# Reading a nanobody interface on ribosomal protein L25

The nanobody studied here covers a patch of bacterial 50S ribosomal protein L25 made of helix, strand and loop, where hydrophobic side chains lie among charged ones. Every structure shown, and every gain, loss or tie, is a computed estimate rather than a measurement.

Target: MSENLVTIEAVVREQTGKEYARKLRKAGKIPANLMEKGKATSLELDPKWLGKAYKEGKKFNLTLNGETKLVVIKEVHLDAIKRMPLHVDLMYA

Starting nanobody: QVQLQESGGGLVQAGGSLRLSCAVSGISFSEYYAYWYRQAPGKQRELVAIITNRGSTTYADSAKGRFTISRDNTKNTVYLQMDNLKPEDTAVYYCNALTFSDDYWGQGTQVTVSS

The predicted pose of the binder on its target:
Amino acid sequence: MSENLVTIEAVVREQTGKEYARKLRKAGKIPANLMEKGKATSLELDPKWLGKAYKEGKKFNLTLNGETKLVVIKEVHLDAIKRMPLHVDLMYA
Amino acid sequence: QVQLQESGGGLVQAGGSLRLSCAVSGISFSEYYAYWYRQAPGKQRELVAIITNRGSTTYADSAKGRFTISRDNTKNTVYLQMDNLKPEDTAVYYCNALTFSDDYWGQGTQVTVSS
């Protein structure tokens, strides 16, 4: 855990699917998946600070349900035409 | 620092072919989407082709069937094979590497197609 890393708050997504994901992106959030021992937890988060985390070692402090843990950015999926993030895959460090 | 260096441009007769290369240094290129754009004199820069970090490709209508984008992640290089060139393809061609957080551009290479 590093005090110099970005902290990003996320919320578990109970709703999924392409229609919800599109609505989410219009609201300025993106879907994310948090990988843990073969499981994926569906999250949503504000991508505002992900760029900084990506440049600074691809690690950040994820706050989820009041708990903060270190995560690694495994992949950012982009809309190639619009040049915008579509979703991000995360893993516990 | 990060450098994108285009090469392979030049003068070619209509109907001919050129292969552009963009050598990328200073980043882990395999994580980036790569683009070719072009800008003709007096015109706005326009998209030519896209290749994602996973190898999926997309082409502008003007390039479909004639141009092929490809990448070699072991050499940190993206290519644009241009076949059946036309005078309308005359432009400065720019390489672009994009991640979520970074948007890097090369200085461009001139392609001139004579009739």

Residues are numbered sequentially along each chain, not by an antibody scheme. Each round changes the binder and compares the result with the current lead, initially the starting nanobody.

## Along the target's strand and loop

Q: What does D103F do in round 1?

A: The variant is predicted to bind more weakly. The binder's D103 forms a salt bridge with target R83, which phenylalanine hardly reaches. Binder F100 gains contact with target L78, but that apparently cannot replace the charge pairing.

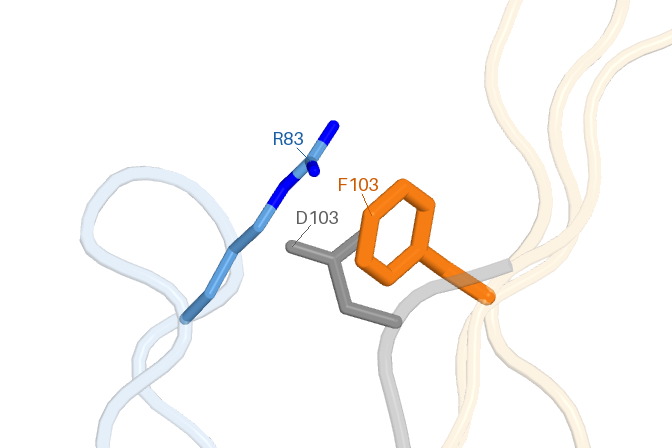
D103F beside target R83, with the old side chain gray, the new one orange and target residues blue. Throughout, dashed lines are the polar contacts of just the one model drawn; the text follows the consensus of the predictions, so the two can differ.

Q: How does Y35W fare in round 2?

A: Predicted binding is much weaker. The binder's Y35 rests on target A80 and hydrogen-bonds to its backbone. The tryptophan variant has no reliable pose, perhaps because its broad, rigid ring fits poorly and lacks the hydroxyl.

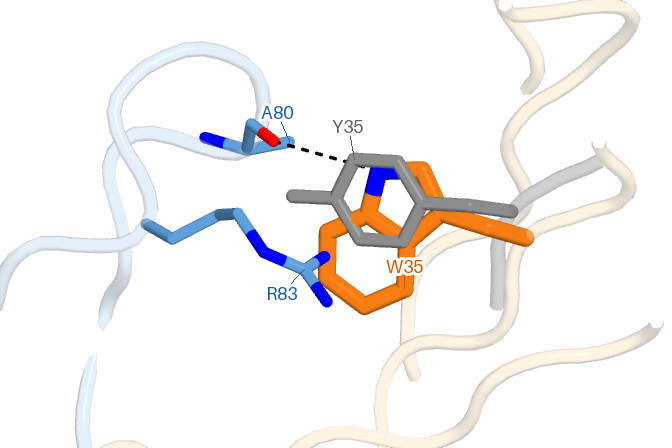
Y35W with target A80 and R83.

Q: What comes of Y33F+N96T+L98K in round 3?

A: This design is predicted to bind far more weakly. In the lead, binder Y33 hydrogen-bonds to the target's L78 backbone, N96 hydrogen-bonds to target R83, and L98 lies against both target residues. Lysine near arginine could be unfavorable, but without a dependable pose no single change can be blamed.

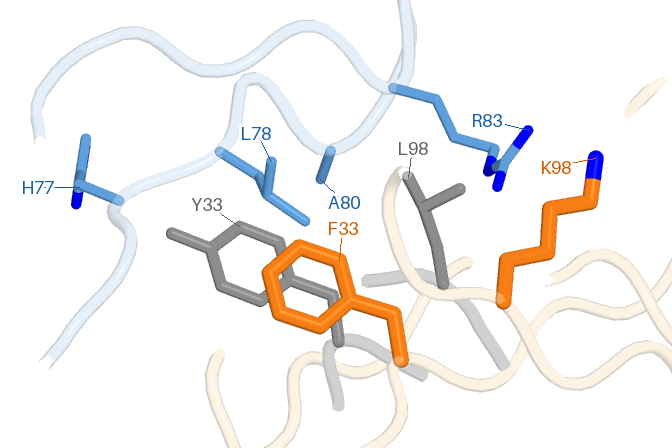
Y33F and L98K with target H77, L78, A80 and R83.

Q: Round 4 tries Y33D alone. What follows?

A: It is expected to bind more weakly. Tyrosine covers target L78 and A80 as well as making its backbone bond, while aspartate only grazes them, and binder F100 picks up L78. A negative charge may be unwelcome beside these nonpolar residues.

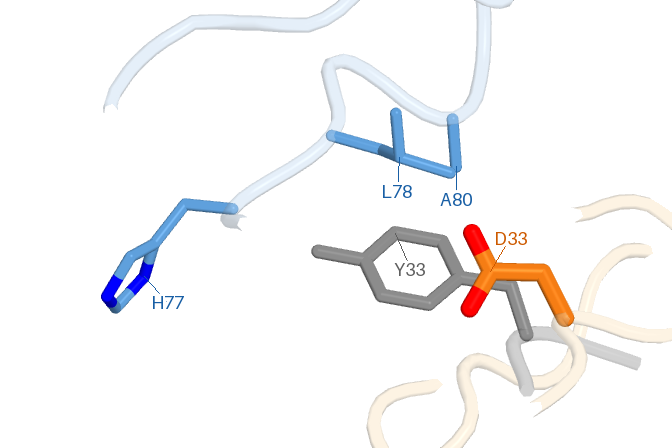
Y33D with target H77, L78 and A80.

Q: Where does Y33W+N53I+L98M leave things in round 5?

A: Binding is modelled as much weaker, with no trustworthy pose. The changes alter both binder side chains lying on target L78 and remove the group that lets binder N53 hydrogen-bond to target E75. Their separate costs are unknown.

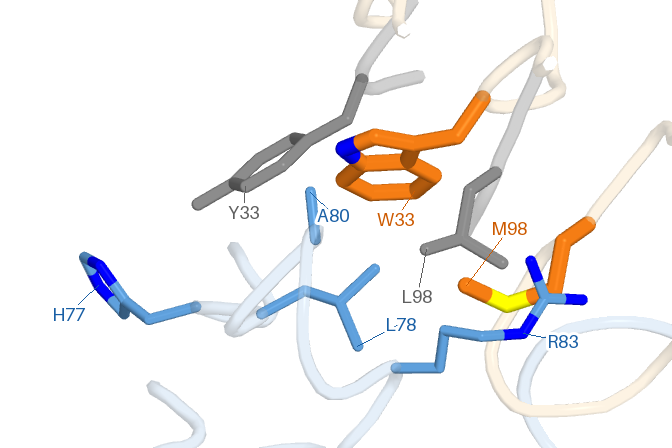
Y33W and L98M with target H77, L78, A80 and R83.

Q: What about Y33N in round 6?

A: It is predicted to bind about as tightly, and the lead stays. Like aspartate, asparagine gives up the backbone bond and scarcely meets target L78 and A80. The contacts do not explain the difference, which suggests that charge, more than the missing ring, is aspartate's problem.

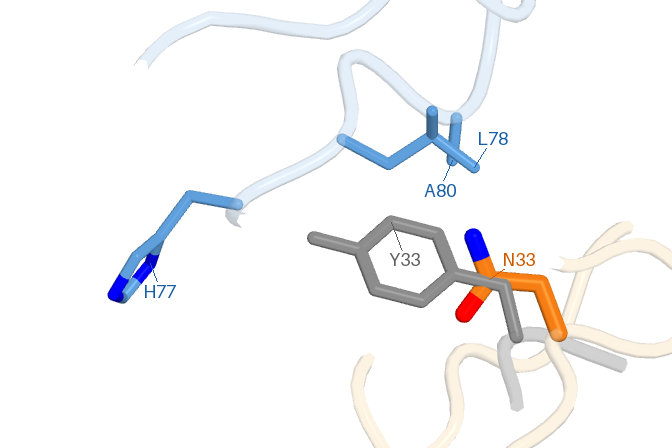
Y33N with target H77, L78 and A80.

## CDR3 at the target's helix, and the surrounding contacts

Q: What is the effect of S101R in round 7?

A: Predicted binding is essentially unchanged, and serine stays. Both side chains lie against target G51 and K55. Arginine brings a positive charge close to K55, but its flexibility may soften the repulsion.

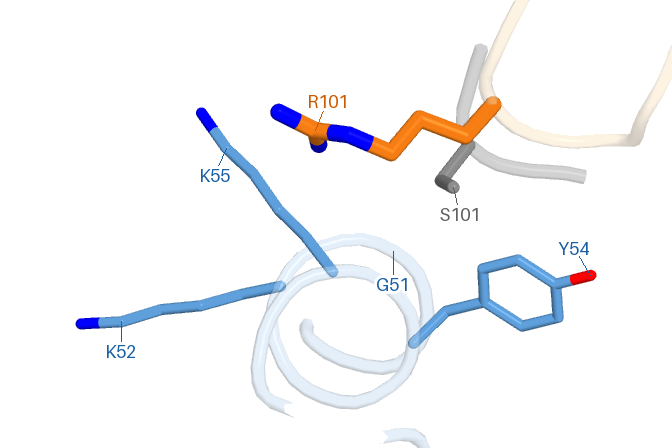
S101R with target G51, K52, Y54 and K55.

Q: How does round 8 go, with Y33F+L98Y+S101M?

A: The variant is predicted to bind much more weakly. It removes the hydroxyl of binder Y33, enlarges the residue against target L78 and R83, and lengthens the one against target G51 and K55. No convincing pose emerges to show which matters.

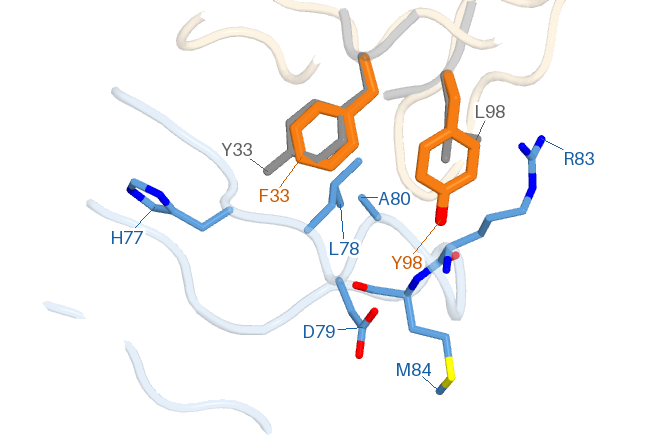
L98Y and Y33F laid onto the earlier design's pose, near target L78, A80 and R83.

Q: What happens with F100L in round 9?

A: It is predicted to bind more tightly and becomes the current lead. The binder's F100 sits in a hydrophobic pocket formed by target L50, G51, V76 and P85. Leucine keeps those contacts and adds target Y54, so its smaller, branched shape probably fits better.

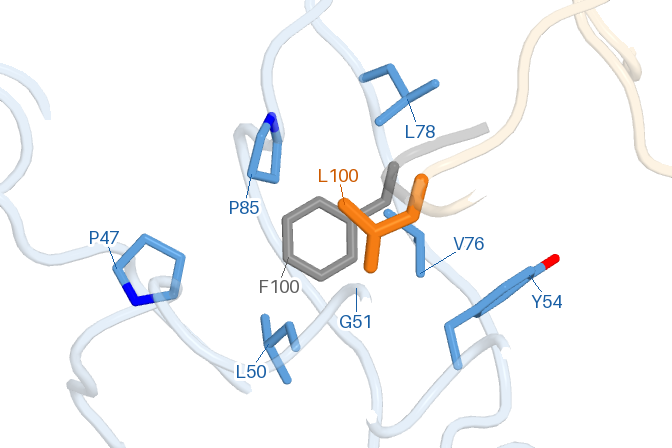
F100L among target L50, G51, Y54, V76 and P85.

Q: How does Y33D+N96L+L100F compare in round 10?

A: Expected binding is far weaker, and the pose is uncertain. Y33D and phenylalanine at binder position 100 are each less favored in earlier rounds. N96L also removes the amide that hydrogen-bonds to target R83, though its own cost is not isolated.

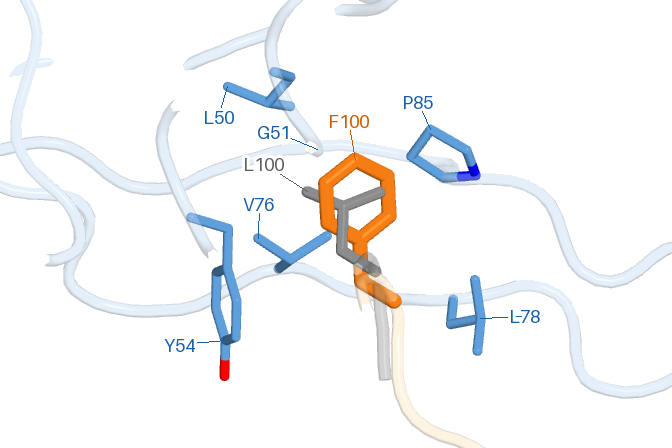
L100F among target L50, Y54, V76 and P85.

Q: What does S56T do in round 11?

A: The variant is predicted to bind about equally well and is not kept. Neither serine nor threonine at this CDR2 position makes lasting contact with the target, so the extra methyl group has little to act on.

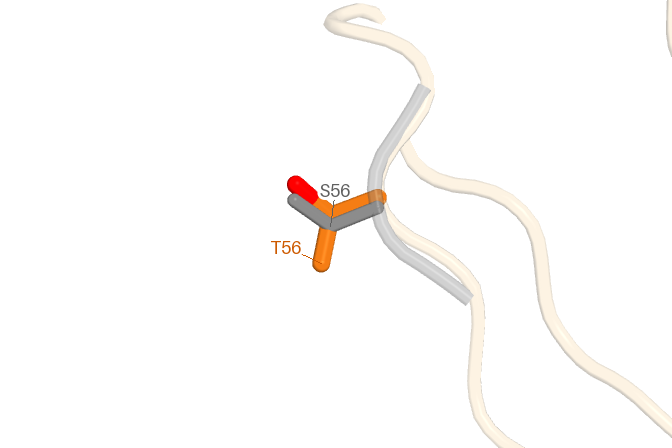
S56T, with no target residue close enough to draw.

Q: And Y35P in round 12?

A: Predicted binding weakens. In this lead, binder Y35 lies against target A80 and R83 and bonds to the A80 backbone. Proline cannot donate that bond and only brushes A80. Neighboring contacts shift too: binder L47 reaches target I81, while binder Y33 leaves target A80.

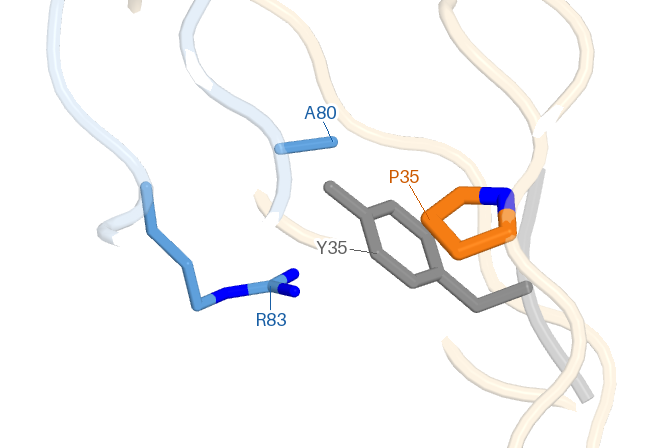
Y35P with target A80 and R83.

Q: What results from Y33D+T99M+L100N in round 13?

A: It is modelled as binding far more weakly, without a credible pose. Besides repeating Y33D, it replaces binder T99, which touches target Y54, and puts a polar amide where leucine fills the pocket. Any of these could contribute.

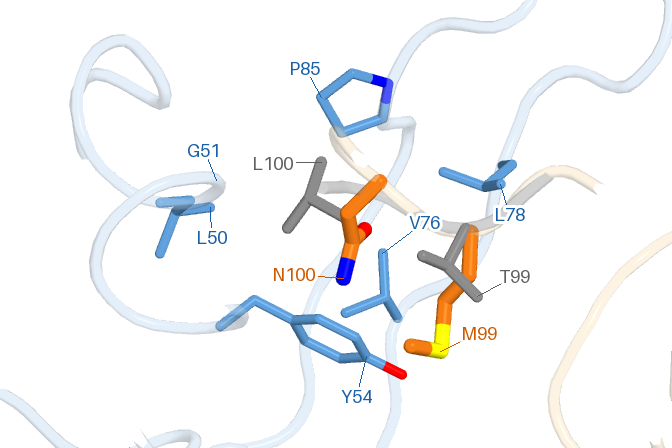
L100N and T99M laid onto the earlier design's pose, near target L50, Y54, V76 and P85.

Q: Round 14 brings R54N+N96Y+D103Y. How does it fare?

A: The prediction is much weaker binding. In the lead, binder R54 forms a salt bridge with target E75, while N96 and D103 hold target R83. The variant has no reliable pose, plausibly because it disturbs both polar anchors at once.

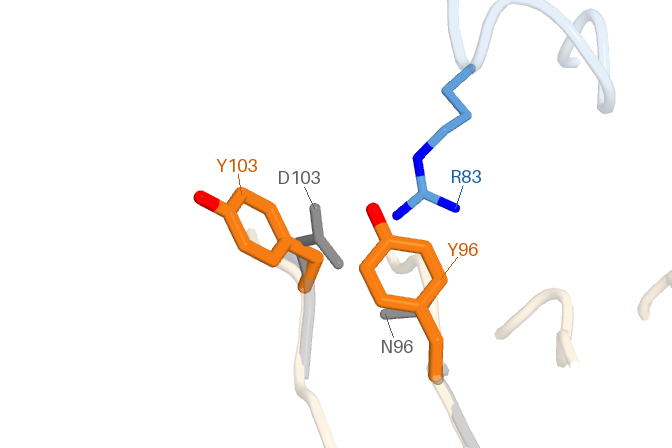
D103Y and N96Y laid onto the earlier design's pose, beside target R83.

Q: What does L100D do by itself in round 15?

A: It is predicted to bind far more weakly, and no dependable pose remains. Leucine nestles among target L50, G51, Y54, V76 and P85. Aspartate would probably have to shed water there with no opposite charge to compensate.

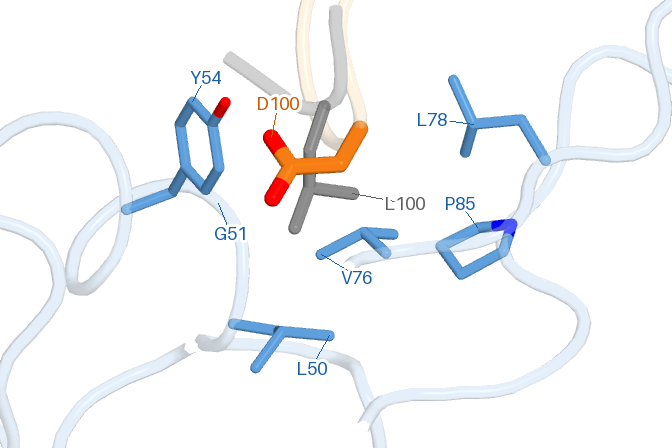
L100D among target L50, Y54, V76 and P85.

Q: What comes of Y35R+L100V+Y104F in round 16?

A: Predicted binding holds level, so the lead stays. Arginine keeps the bond to the target's A80 backbone despite nearby target R83. Valine stays in the pocket, trading target L50 for L78, and binder position 104 makes no steady contact either way. New contacts with target A80 and I81 may offset lost hydrogen bonds to target Y54 and R83.

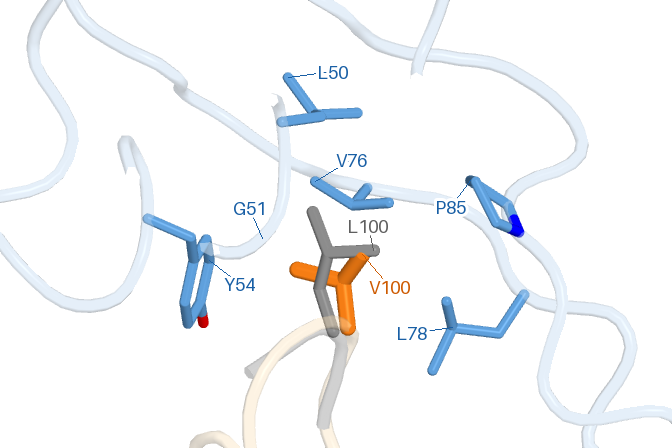
L100V among target L50, Y54, V76, L78 and P85.

## CDR1, CDR2 and the edges of the site

Q: How does A34G+T57I+T58I perform in round 17?

A: This variant is predicted to bind more tightly and takes over as the current lead. Binder T58 scarcely reaches target I81, whereas I58 rests against it. Binder positions 34 and 57 make no steady contact before or after. CDR3 also shifts, gaining contact with target K55 and losing some with G51 and Y54. The isoleucine pairing is a plausible cause, but is not tested alone.

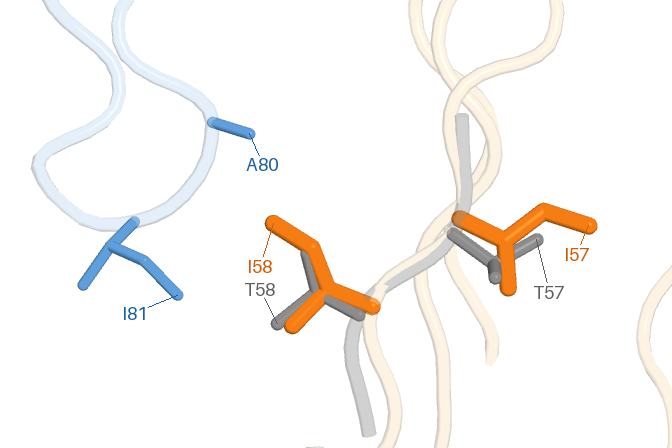
T58I and T57I with target A80 and I81.

Q: What does E31D+Y33D+L98F give in round 18?

A: It is expected to bind much more weakly. Binder D31 keeps the salt bridge to target K58 but loses glutamate's hydrogen bond to target Y54. D33 hardly meets target L78 and A80, while F98 retains leucine's partners, target L78 and R83. The two aspartates are plausible, unproven culprits.

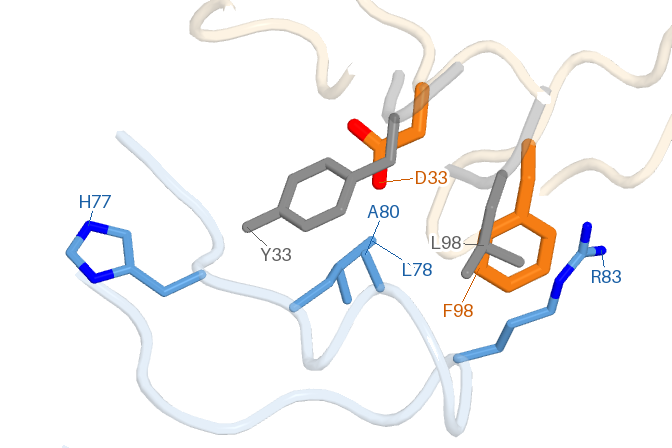
Y33D and L98F with target H77, L78, A80 and R83.

Q: What about E31T+Y33D+S101V in round 19?

A: Modelled binding is far weaker. Binder T31 holds neither target Y54 nor K58, and D33 again gives up tyrosine's contacts. V101 moves from target K55 toward Y54, and binder D102 loses its salt bridge to K55. These losses probably add up.

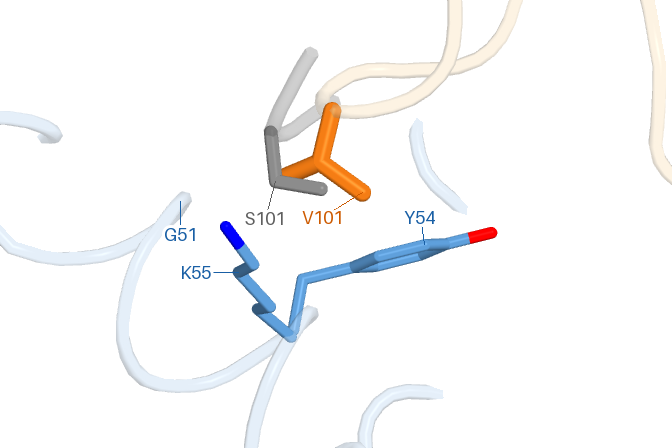
S101V with target G51, Y54 and K55.

## The whole interface

The best design is the round 17 lead, carrying A34G+T57I+T58I+F100L. It is predicted to bind far more tightly than the starting nanobody, and its interface is modelled with confidence.

Final nanobody: QVQLQESGGGLVQAGGSLRLSCAVSGISFSEYYGYWYRQAPGKQRELVAIITNRGSIIYADSAKGRFTISRDNTKNTVYLQMDNLKPEDTAVYYCNALTLSDDYWGQGTQVTVSS

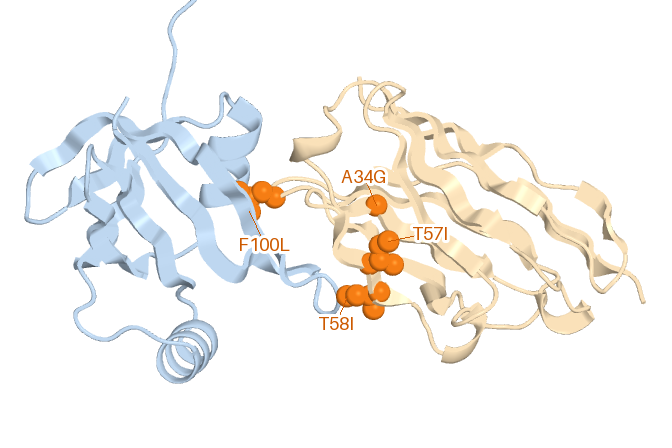
The final complex, with the target pale blue, the binder pale orange and side chains that differ from the start as orange spheres.

The predictions favor a medium-sized aliphatic side chain at binder position 100, in the pocket of target L50, Y54, V76 and P85. Leucine beats phenylalanine, valine is tolerated in one combination, and aspartate is strongly disfavored. Binder Y33, Y35 and L98 cover the target's L78, A80 and R83, and I58 extends the hydrophobic contact to target I81. Position 35 appears to want a hydrogen-bond donor that reaches the target's A80 backbone, while position 33 accepts neutral asparagine.

Around this core, the favored designs pair opposite charges: binder E31 with target K58, R54 with target E75, D102 with target K55, and D103 with target R83, which binder Y37 and N96 also hydrogen-bond. The predictions argue against aspartate at binder position 33 or 100, tryptophan or proline at 35, and trading the salt bridge at 103 for an aromatic ring.